# Fitting a helical minibinder to a Corynebacterium thioesterase domain

This site on a thioesterase domain-containing protein from Corynebacterium mixes nonpolar side chains with glutamates and exposed backbone. A binder must cover the greasy surface while supplying partners for any polar groups it takes away from water.

Target sequence: MEMDFSKLMELRDRQLTDDELAYLNAHHVEFDSFIGLHFTAFGPEKITATVEADPRHHQPAGQVNGGVFCAIGESMGSYAGYAAAGAPVVGMNNNTDLIRSVTSGTIEAEASPVHLGRRTQIWRIEMKQGGKIVAITTLRTMVMA

Starting binder, 63 residues: MTEEERLRHRAEIMVFIIIVFALRRGKSKEEIERIVARLARYFPEMRSAIEQATEKQLEKRLS

In silico complex, binder last:
């Protein structure tokens, strides 16, 4: 019986399958479930998610609380960091620029690597609604030794 | 949700993300066992859940 090394290499840099993505979305911790984080793609080519803005996200004036965008960025960058490092990571800094307000509808978020070092990672998460940027997170993580 | 259920869910998501991509990077079973041992040291209250989640993921993907 021979190990199929070519098959393993074909999987190395691929997106999660539909079943794997469903597993990821079904196993969110309570906080990510509460904000409604829903991954639509996850892997080295693309990491995307949505959040459906809902009254539970609102600050008193009826707009999505700015902290929700920070939370989306933190969770997406951390999951991406775990995947990239193959080890636990912790957030060290979250800078989130709030650019446009959101009241309702779909927030679309995309995470991309800025820096993937041995000990430190930097992720950028762009959040959009209707194709327009509403927030940008820069997340710095540390790989746990 | 009970504390046991919470710990199981946390272990399941951490183990899933790490192991899926470790296998795709060609890590051996022994290397993955070392990663699991390190996770368990960082989160000792989740050790049983981490080990169970790891066994489930490896069985699913190496069978």
């Amino acid at each position: 019986m021979e190990m199929d090394f070519s098959k393993l290499m074909e999987l190395r840099d691929r997106q999660l399958t539909d079943d794997e993505l469903a597993y990821l979305n079904a196993h969110h911790v309570e906080f990510d479930s509460f904000i409604g984080l829903h991954f639509t793609a996850f892997g080295p080519e693309k990491i995307t998610a949505t959040v459906e803005a809902d009254p539970r996200h609102h600050q008193p004036a009826g707009q999505v609380n700015g902290g929700v965008f920070c939370a989306i960025g933190e969770s997406m960058g951390s999951y991406a960091g775990y995947a990239a490092a193959g080890a636990p990571v912790v957030g060290m800094n979250n800078n989130t620029d709030l650019i446009r307000s959101v009241t309702s509808g779909t927030i679309e978020a995309e995470a991309s690597p800025v820096h993937l070092g041995r000990r430190t990672q930097i992720w950028r998460i762009e959040m959009k609604q209707g194709g327009k940027i509403v927030a940008i997170t820069t997340l710095r993580t540390m790989v746990m030794a | 949700m009970t504390e046991e259920e919470r710990l199981r869910h946390r272990a399941e998501i951490m183990v899933f993300i790490i192991i899926v991509f470790a296998l795709r990077r060609g890590k051996s079973k022994e290397e993955i066992e070392r990663i699991v041992a390190r996770l368990a040291r960082y989160f000792p209250e989740m050790r049983s859940a981490i080990e169970q989640a790891t066994e489930k993921q490896l069985e699913k993907r190496l069978s």

The binder's first helix lays F16, I17, I18 and F21 across a patch that includes target L16, L24, Y79 and Y82. Its second helix reaches target P88, and its third meets target E20.

All structures and binding outcomes here are computational predictions, not measurements. Each round makes one or more replacements in the template, the best design so far, and is judged against it.

## Round 1: H9->R

H9->R, in helix 1, is predicted to be advantageous and enters the template. Histidine only grazes target H27, whereas arginine hydrogen-bonds to the backbone of target A26 and H28. Its longer reach and multiple donors probably explain the gain.

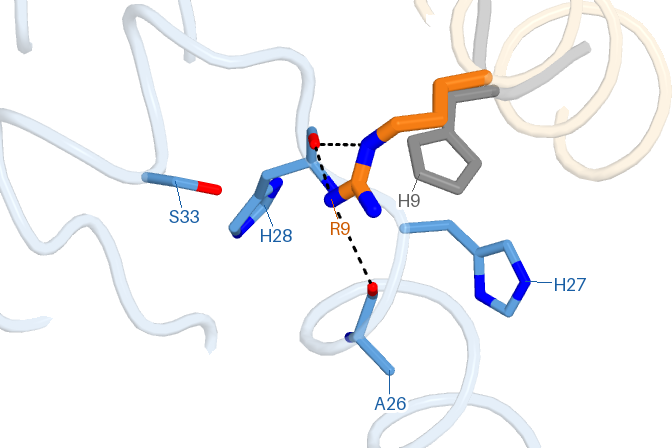
H9->R near target A26, H27 and H28, with the old side chain gray, the new one orange and target residues blue. The close-ups each come from a single predicted structure, whose polar contacts are dashed; only those that persist from model to model count as bonds in the text.

## Round 2: I13->L + M46->K

The calculation favors I13->L + M46->K, and both are kept. In helix 1, leucine retains isoleucine's contact with target H27 but trades target L24 for Y79, and binder E12 gains a hydrogen bond to that histidine. Position 46, in helix 3, has no lasting contact either way. Leucine's different branching may fit better, but its share cannot be separated.

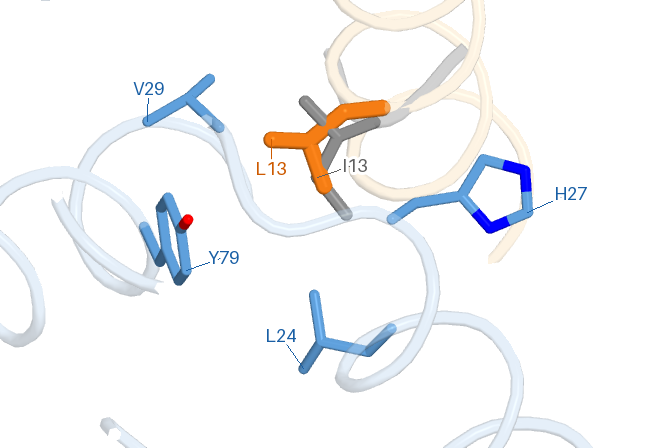
I13->L among target L24, H27, V29 and Y79.

## Round 3: I17->A

I17->A is predicted to be severely damaging and is discarded. Isoleucine nestles among target L24, Y79, Y82 and A83; with alanine, the binder cannot be placed reliably. A lone methyl group probably leaves this hydrophobic pocket unfilled.

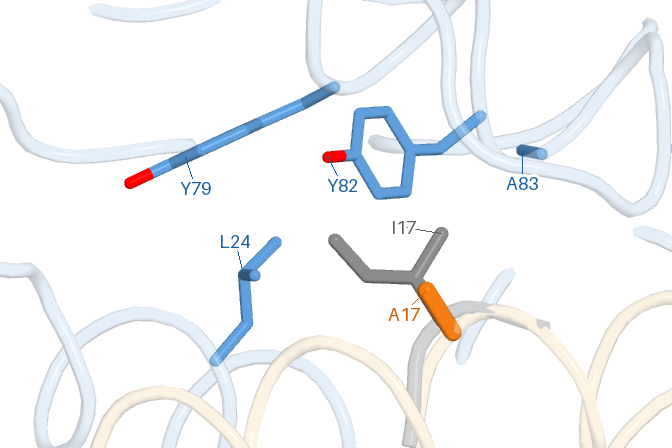
I17->A, overlaid on the earlier pose, with target L24, Y79, Y82 and A83.

## Round 4: R34->E + I35->M + L39->Q

With R34->E + I35->M + L39->Q in helix 2, the design is far less likely to bind, by the model, so the template stands. Binder L39 rests against target P88, while binder I35 skims target G86 and binder R34 lacks a stable partner. The variant has no dependable bound structure. Putting a polar amide against proline is a plausible cause, though not an isolated one.

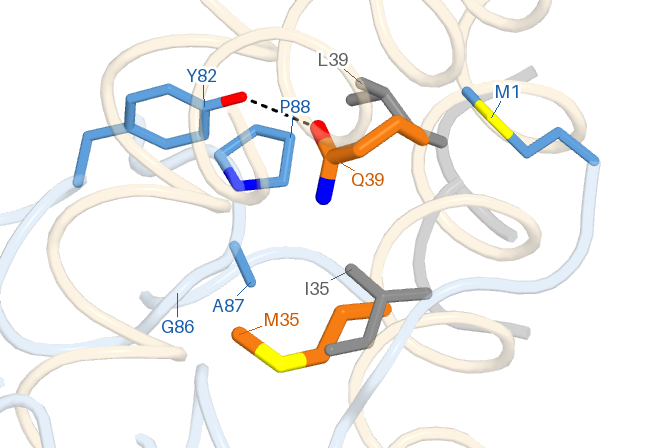
L39->Q and I35->M near target G86, A87 and P88.

## Round 5: Y42->L

Y42->L outperforms the template in silico and is adopted. From helix 2, tyrosine touches target M144; leucine instead meets target P88 and A145, and binder F43 takes up M144. The smaller side chain may let both neighbors settle in, outweighing contacts lost with target H27 and H28.

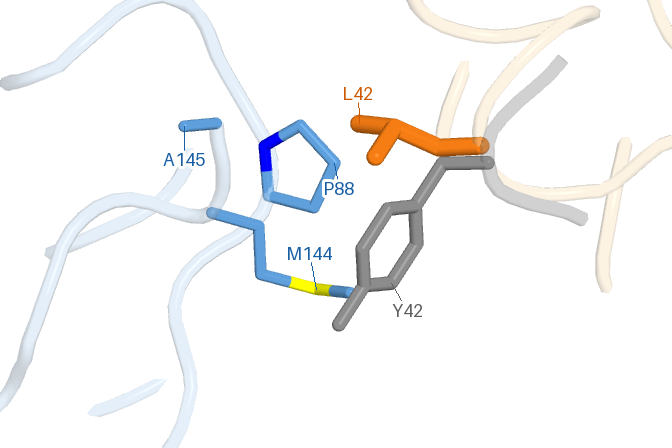
Y42->L beside target P88, M144 and A145.

## Round 6: R10->H + R25->K

R10->H + R25->K, both in helix 1, is predicted to be tolerated, without a gain, and is not kept. Histidine lies against target V29, which arginine only brushes. Lysine preserves the hydrogen bonds to the backbone of target A83 and A84 but loses packing against A84, suggesting that either cation can serve as donor.

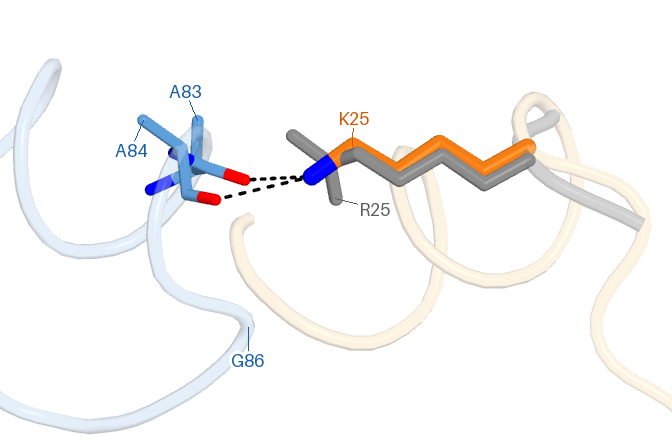
R25->K near target A83, A84 and G86.

## Round 7: R61->Y

R61->Y, in helix 3, is strongly disfavored by the calculation and is dropped. A salt bridge to target E20 becomes a neutral hydroxyl's hydrogen bond, and binder L13 and I17 both lose target Y79. In this template, the cost may come from disturbed central packing as well as lost charge.

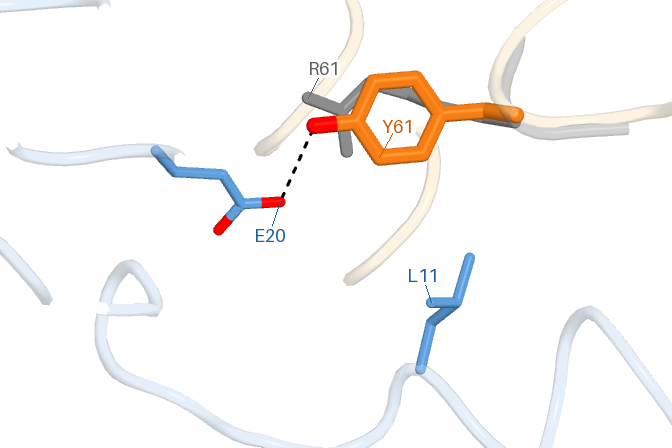
R61->Y with target L11 and E20.

## Round 8: I18->V + R24->L

I18->V + R24->L underperforms in silico, leaving the template unchanged. Valine retains isoleucine's partners, target Y82, G86 and A87. Further along helix 1, leucine touches target R14 and makes a backbone hydrogen bond with target D13, but cannot reproduce arginine's salt bridge to target E20. That loss is the likelier cause, although valine's smaller size could contribute.

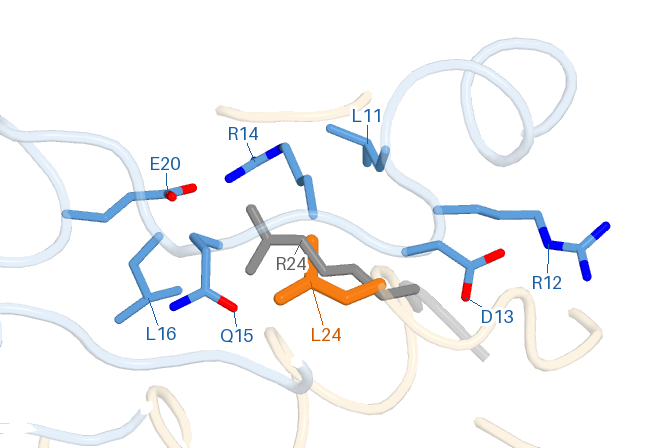
R24->L near target D13, R14 and E20.

## Round 9: I19->V + S28->T + V36->M

The calculation disfavors I19->V + S28->T + V36->M, and the set is rejected. These positions, in helix 1, a loop and helix 2, make no persistent target contact before or after. Binder L42 loses target P88, hinting at an indirect shift, but the contacts offer no firm explanation.

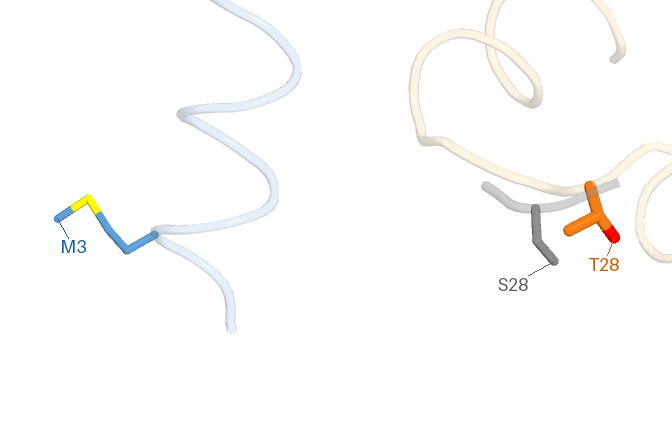
S28->T with target M3.

## Round 10: R10->H + R25->K + K60->F

R10->H + R25->K + K60->F is predicted to be neutral, so the template stays. Binder H10 only grazes target V29, and binder K25 again bonds to the backbone of target A83 and A84. Neither residue at position 60, in helix 3, engages the target, so the added ring apparently has nothing to cover.

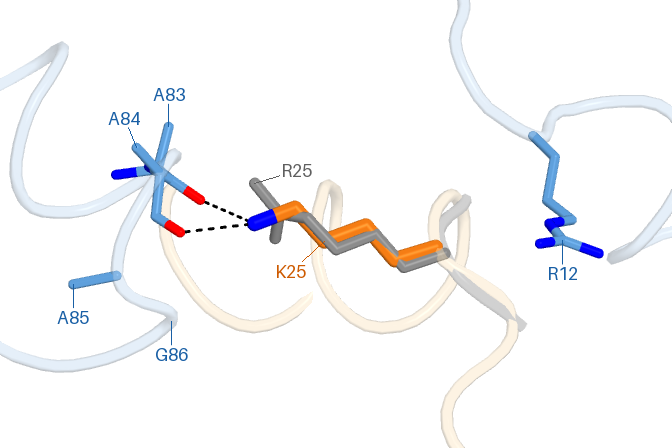
R25->K beside target R12, A83 and A84.

## Round 11: S28->H + L62->Y

S28->H + L62->Y underperforms badly in silico and is set aside. Loop position 28 remains unengaged. Near the end of helix 3, leucine touches target M3 and makes a backbone hydrogen bond to target K7; tyrosine does neither. The bulkier ring may fit poorly there, though an effect of the loop replacement remains possible.

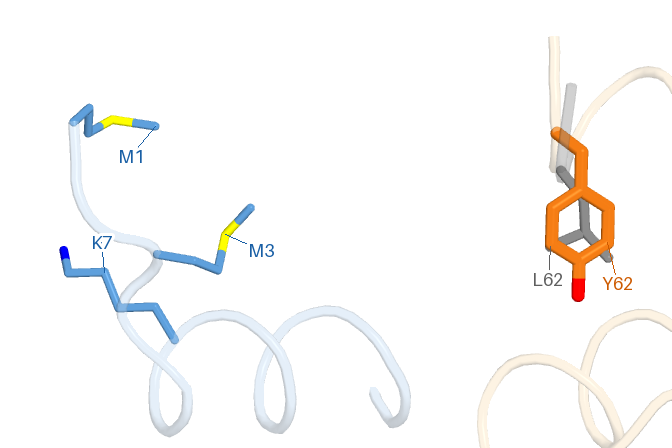
L62->Y near target M1, M3 and K7.

## Round 12: F21->L + K27->H

By the model, F21->L + K27->H makes binding much less likely, and neither is retained. Binder F21 spans target L16, F42, G43 and A83, while binder K27, in a loop, has no regular partner. No trustworthy complex emerges, probably because leucine cannot fill the space of the broad aromatic ring.

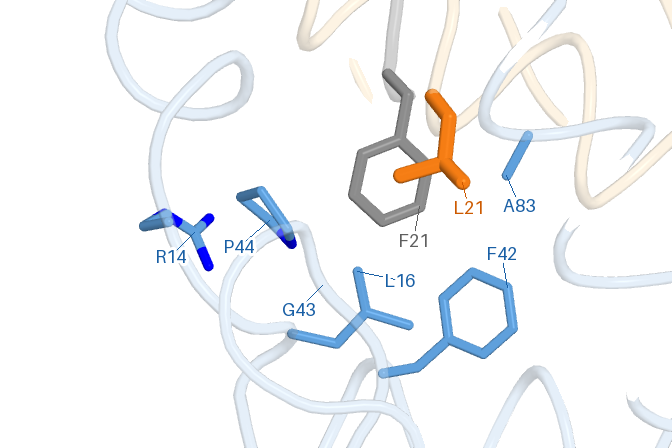
F21->L among target L16, F42, G43 and A83.

## Round 13: R10->H + A49->N

R10->H + A49->N is favored by the calculation and becomes the template. Histidine settles against target V29, and binder M1 and E12 gain contacts with target E30 and H27, respectively. Position 49, in helix 3, stays off the interface. Since earlier combinations containing R10->H are neutral, asparagine may help indirectly.

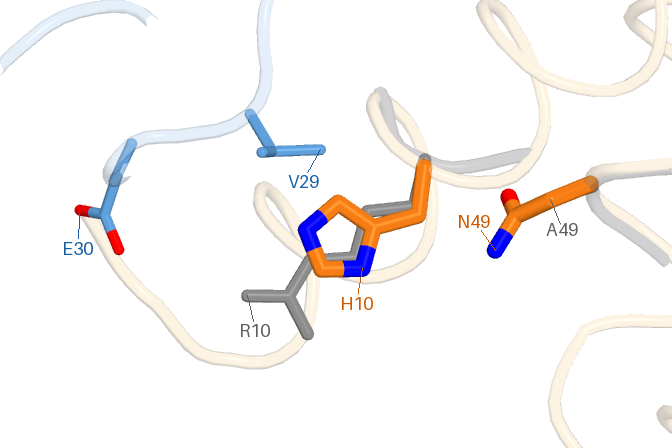
R10->H and A49->N, with target V29 and E30.

## Round 14: R25->K + V36->M + R61->Y

R25->K + V36->M + R61->Y is predicted to be advantageous, and all three carry forward. Lysine bonds to the backbone of target A83 and A84, where this template's arginine reaches only A83. Tyrosine again exchanges the salt bridge with target E20 for a hydrogen bond, and methionine stays unengaged. Binder R24 gains target L16 and the backbone of target R14.

The same tyrosine is strongly disfavored in round 7, but here the contacts with target Y79 survive. Its effect appears to depend on the surrounding sequence.

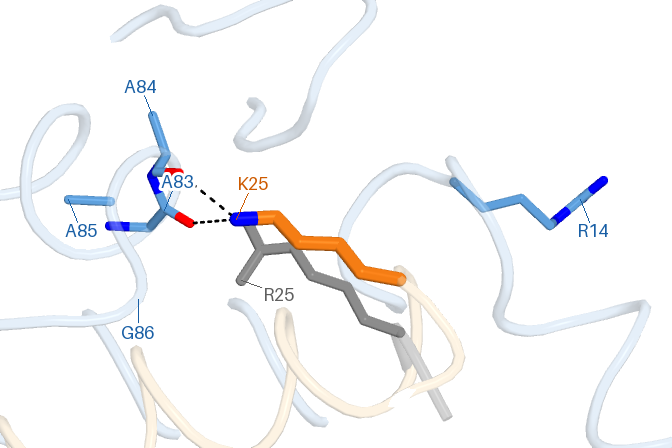
R25->K near target R14, A83 and A84.

## Round 15: F43->V

F43->V underperforms in silico and is not adopted. From the loop after helix 2, phenylalanine covers target P88 and M144. Valine holds neither, and binder L42 also loses P88. The shorter side chain probably lacks the reach to sustain this patch.

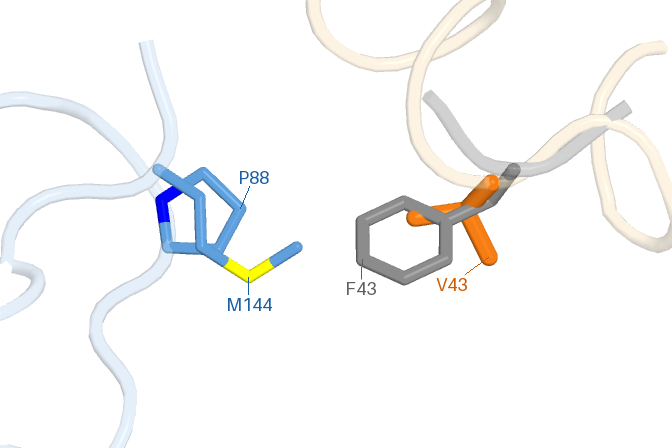
F43->V beside target P88 and M144.

## Round 16: I17->M + V20->N

The calculation heavily disfavors I17->M + V20->N, so the template holds. Methionine trades target A83 for F42, while asparagine loses valine's slight contact with target L16. Binder F16 and I18 lose target L24 and G86, respectively. A flexible chain in the pocket and a polar group nearby may together unsettle helix 1.

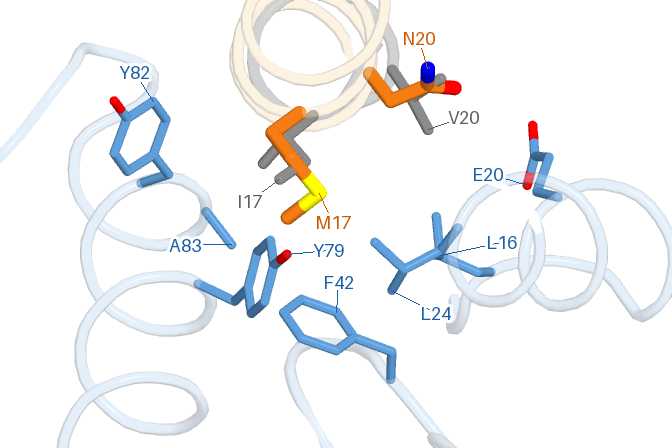
I17->M and V20->N among target L16, E20, L24, F42 and A83.

## Round 17: E12->N + F16->I + L62->W

E12->N + F16->I + L62->W is predicted to be very damaging and is rejected. In the template, binder E12 lies against target H27, binder F16 covers target E20, Y23 and L24, and binder L62 skims target E2. The variant's placement is uncertain. Losing the phenyl ring is a reasonable suspect, but any of the three could contribute.

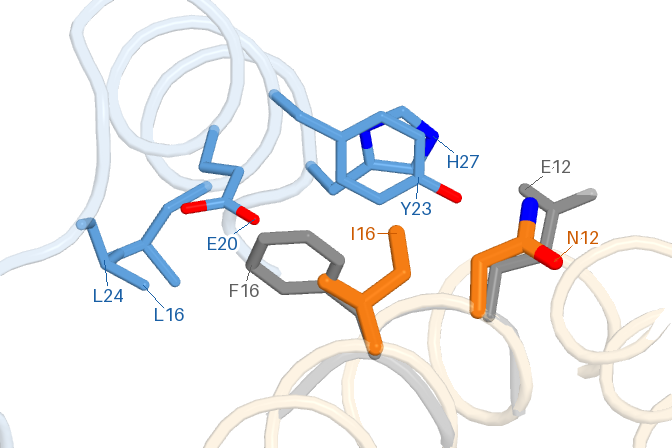
F16->I and E12->N, overlaid on the earlier pose, with target E20, Y23, L24 and H27.

## Round 18: K25->R + Y61->F

K25->R + Y61->F leaves the design far less likely to bind, by the model, and is discarded. Arginine keeps the backbone bonds to target A83 and A84, but phenylalanine, lacking a hydroxyl, loses target E20. That missing bond is a plausible cause. Still, both variants pairing binder R25 with an aromatic residue at 61 fare poorly, so arginine may share responsibility.

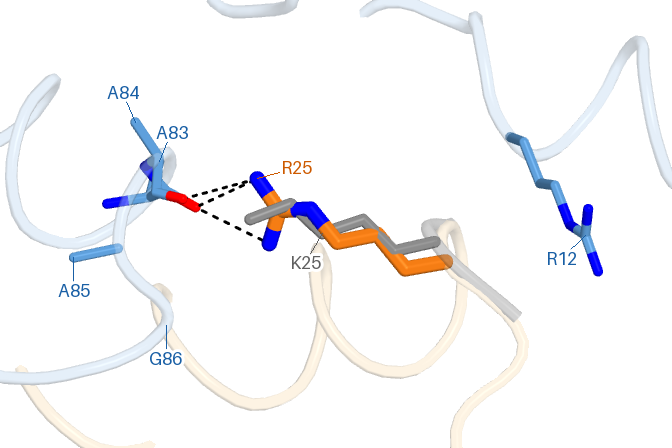
K25->R near target R12, A83 and A84.

## The resulting design

The best design comes from round 14 and is predicted to be far more likely to bind than the start. It carries H9->R + R10->H + I13->L + R25->K + V36->M + Y42->L + M46->K + A49->N + R61->Y.

Final sequence: MTEEERLRRHAELMVFIIIVFALRKGKSKEEIERIMARLARLFPEKRSNIEQATEKQLEKYLS

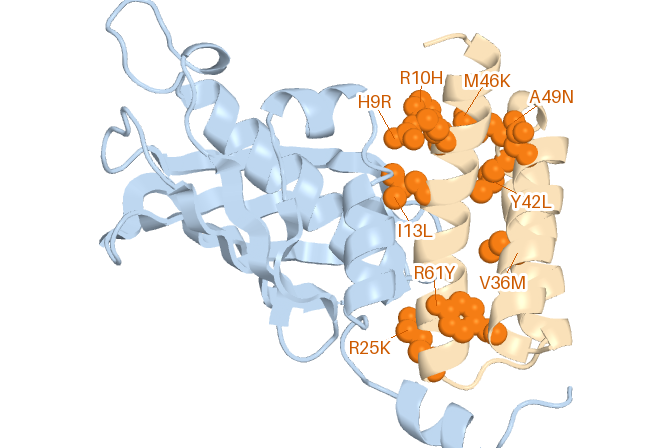
The whole final complex, with the target pale blue, the binder pale orange and side chains that differ from the start as orange spheres.

## What this target wants

The predictions favor a full hydrophobic face on helix 1. Binder I17 has the most direct support, while the case for rings at 16 and 21 rests on combined replacements. A second patch, compact L42 beside aromatic F43 and probably aided by L39, covers target P88 and M144.

Around these patches, the model favors hydrogen-bond donors with reach: binder R9 and a cation at 25 for target backbone, and binder R24 and a donor at 61 for target E20. Tyrosine at 61 is favored only in the final combination, which includes lysine at 25.

The calculations argue against shrinking the central side chains or F43, putting polar groups on the nonpolar patches, and depriving target E20 of partners. They also suggest caution with large rings at binder position 62.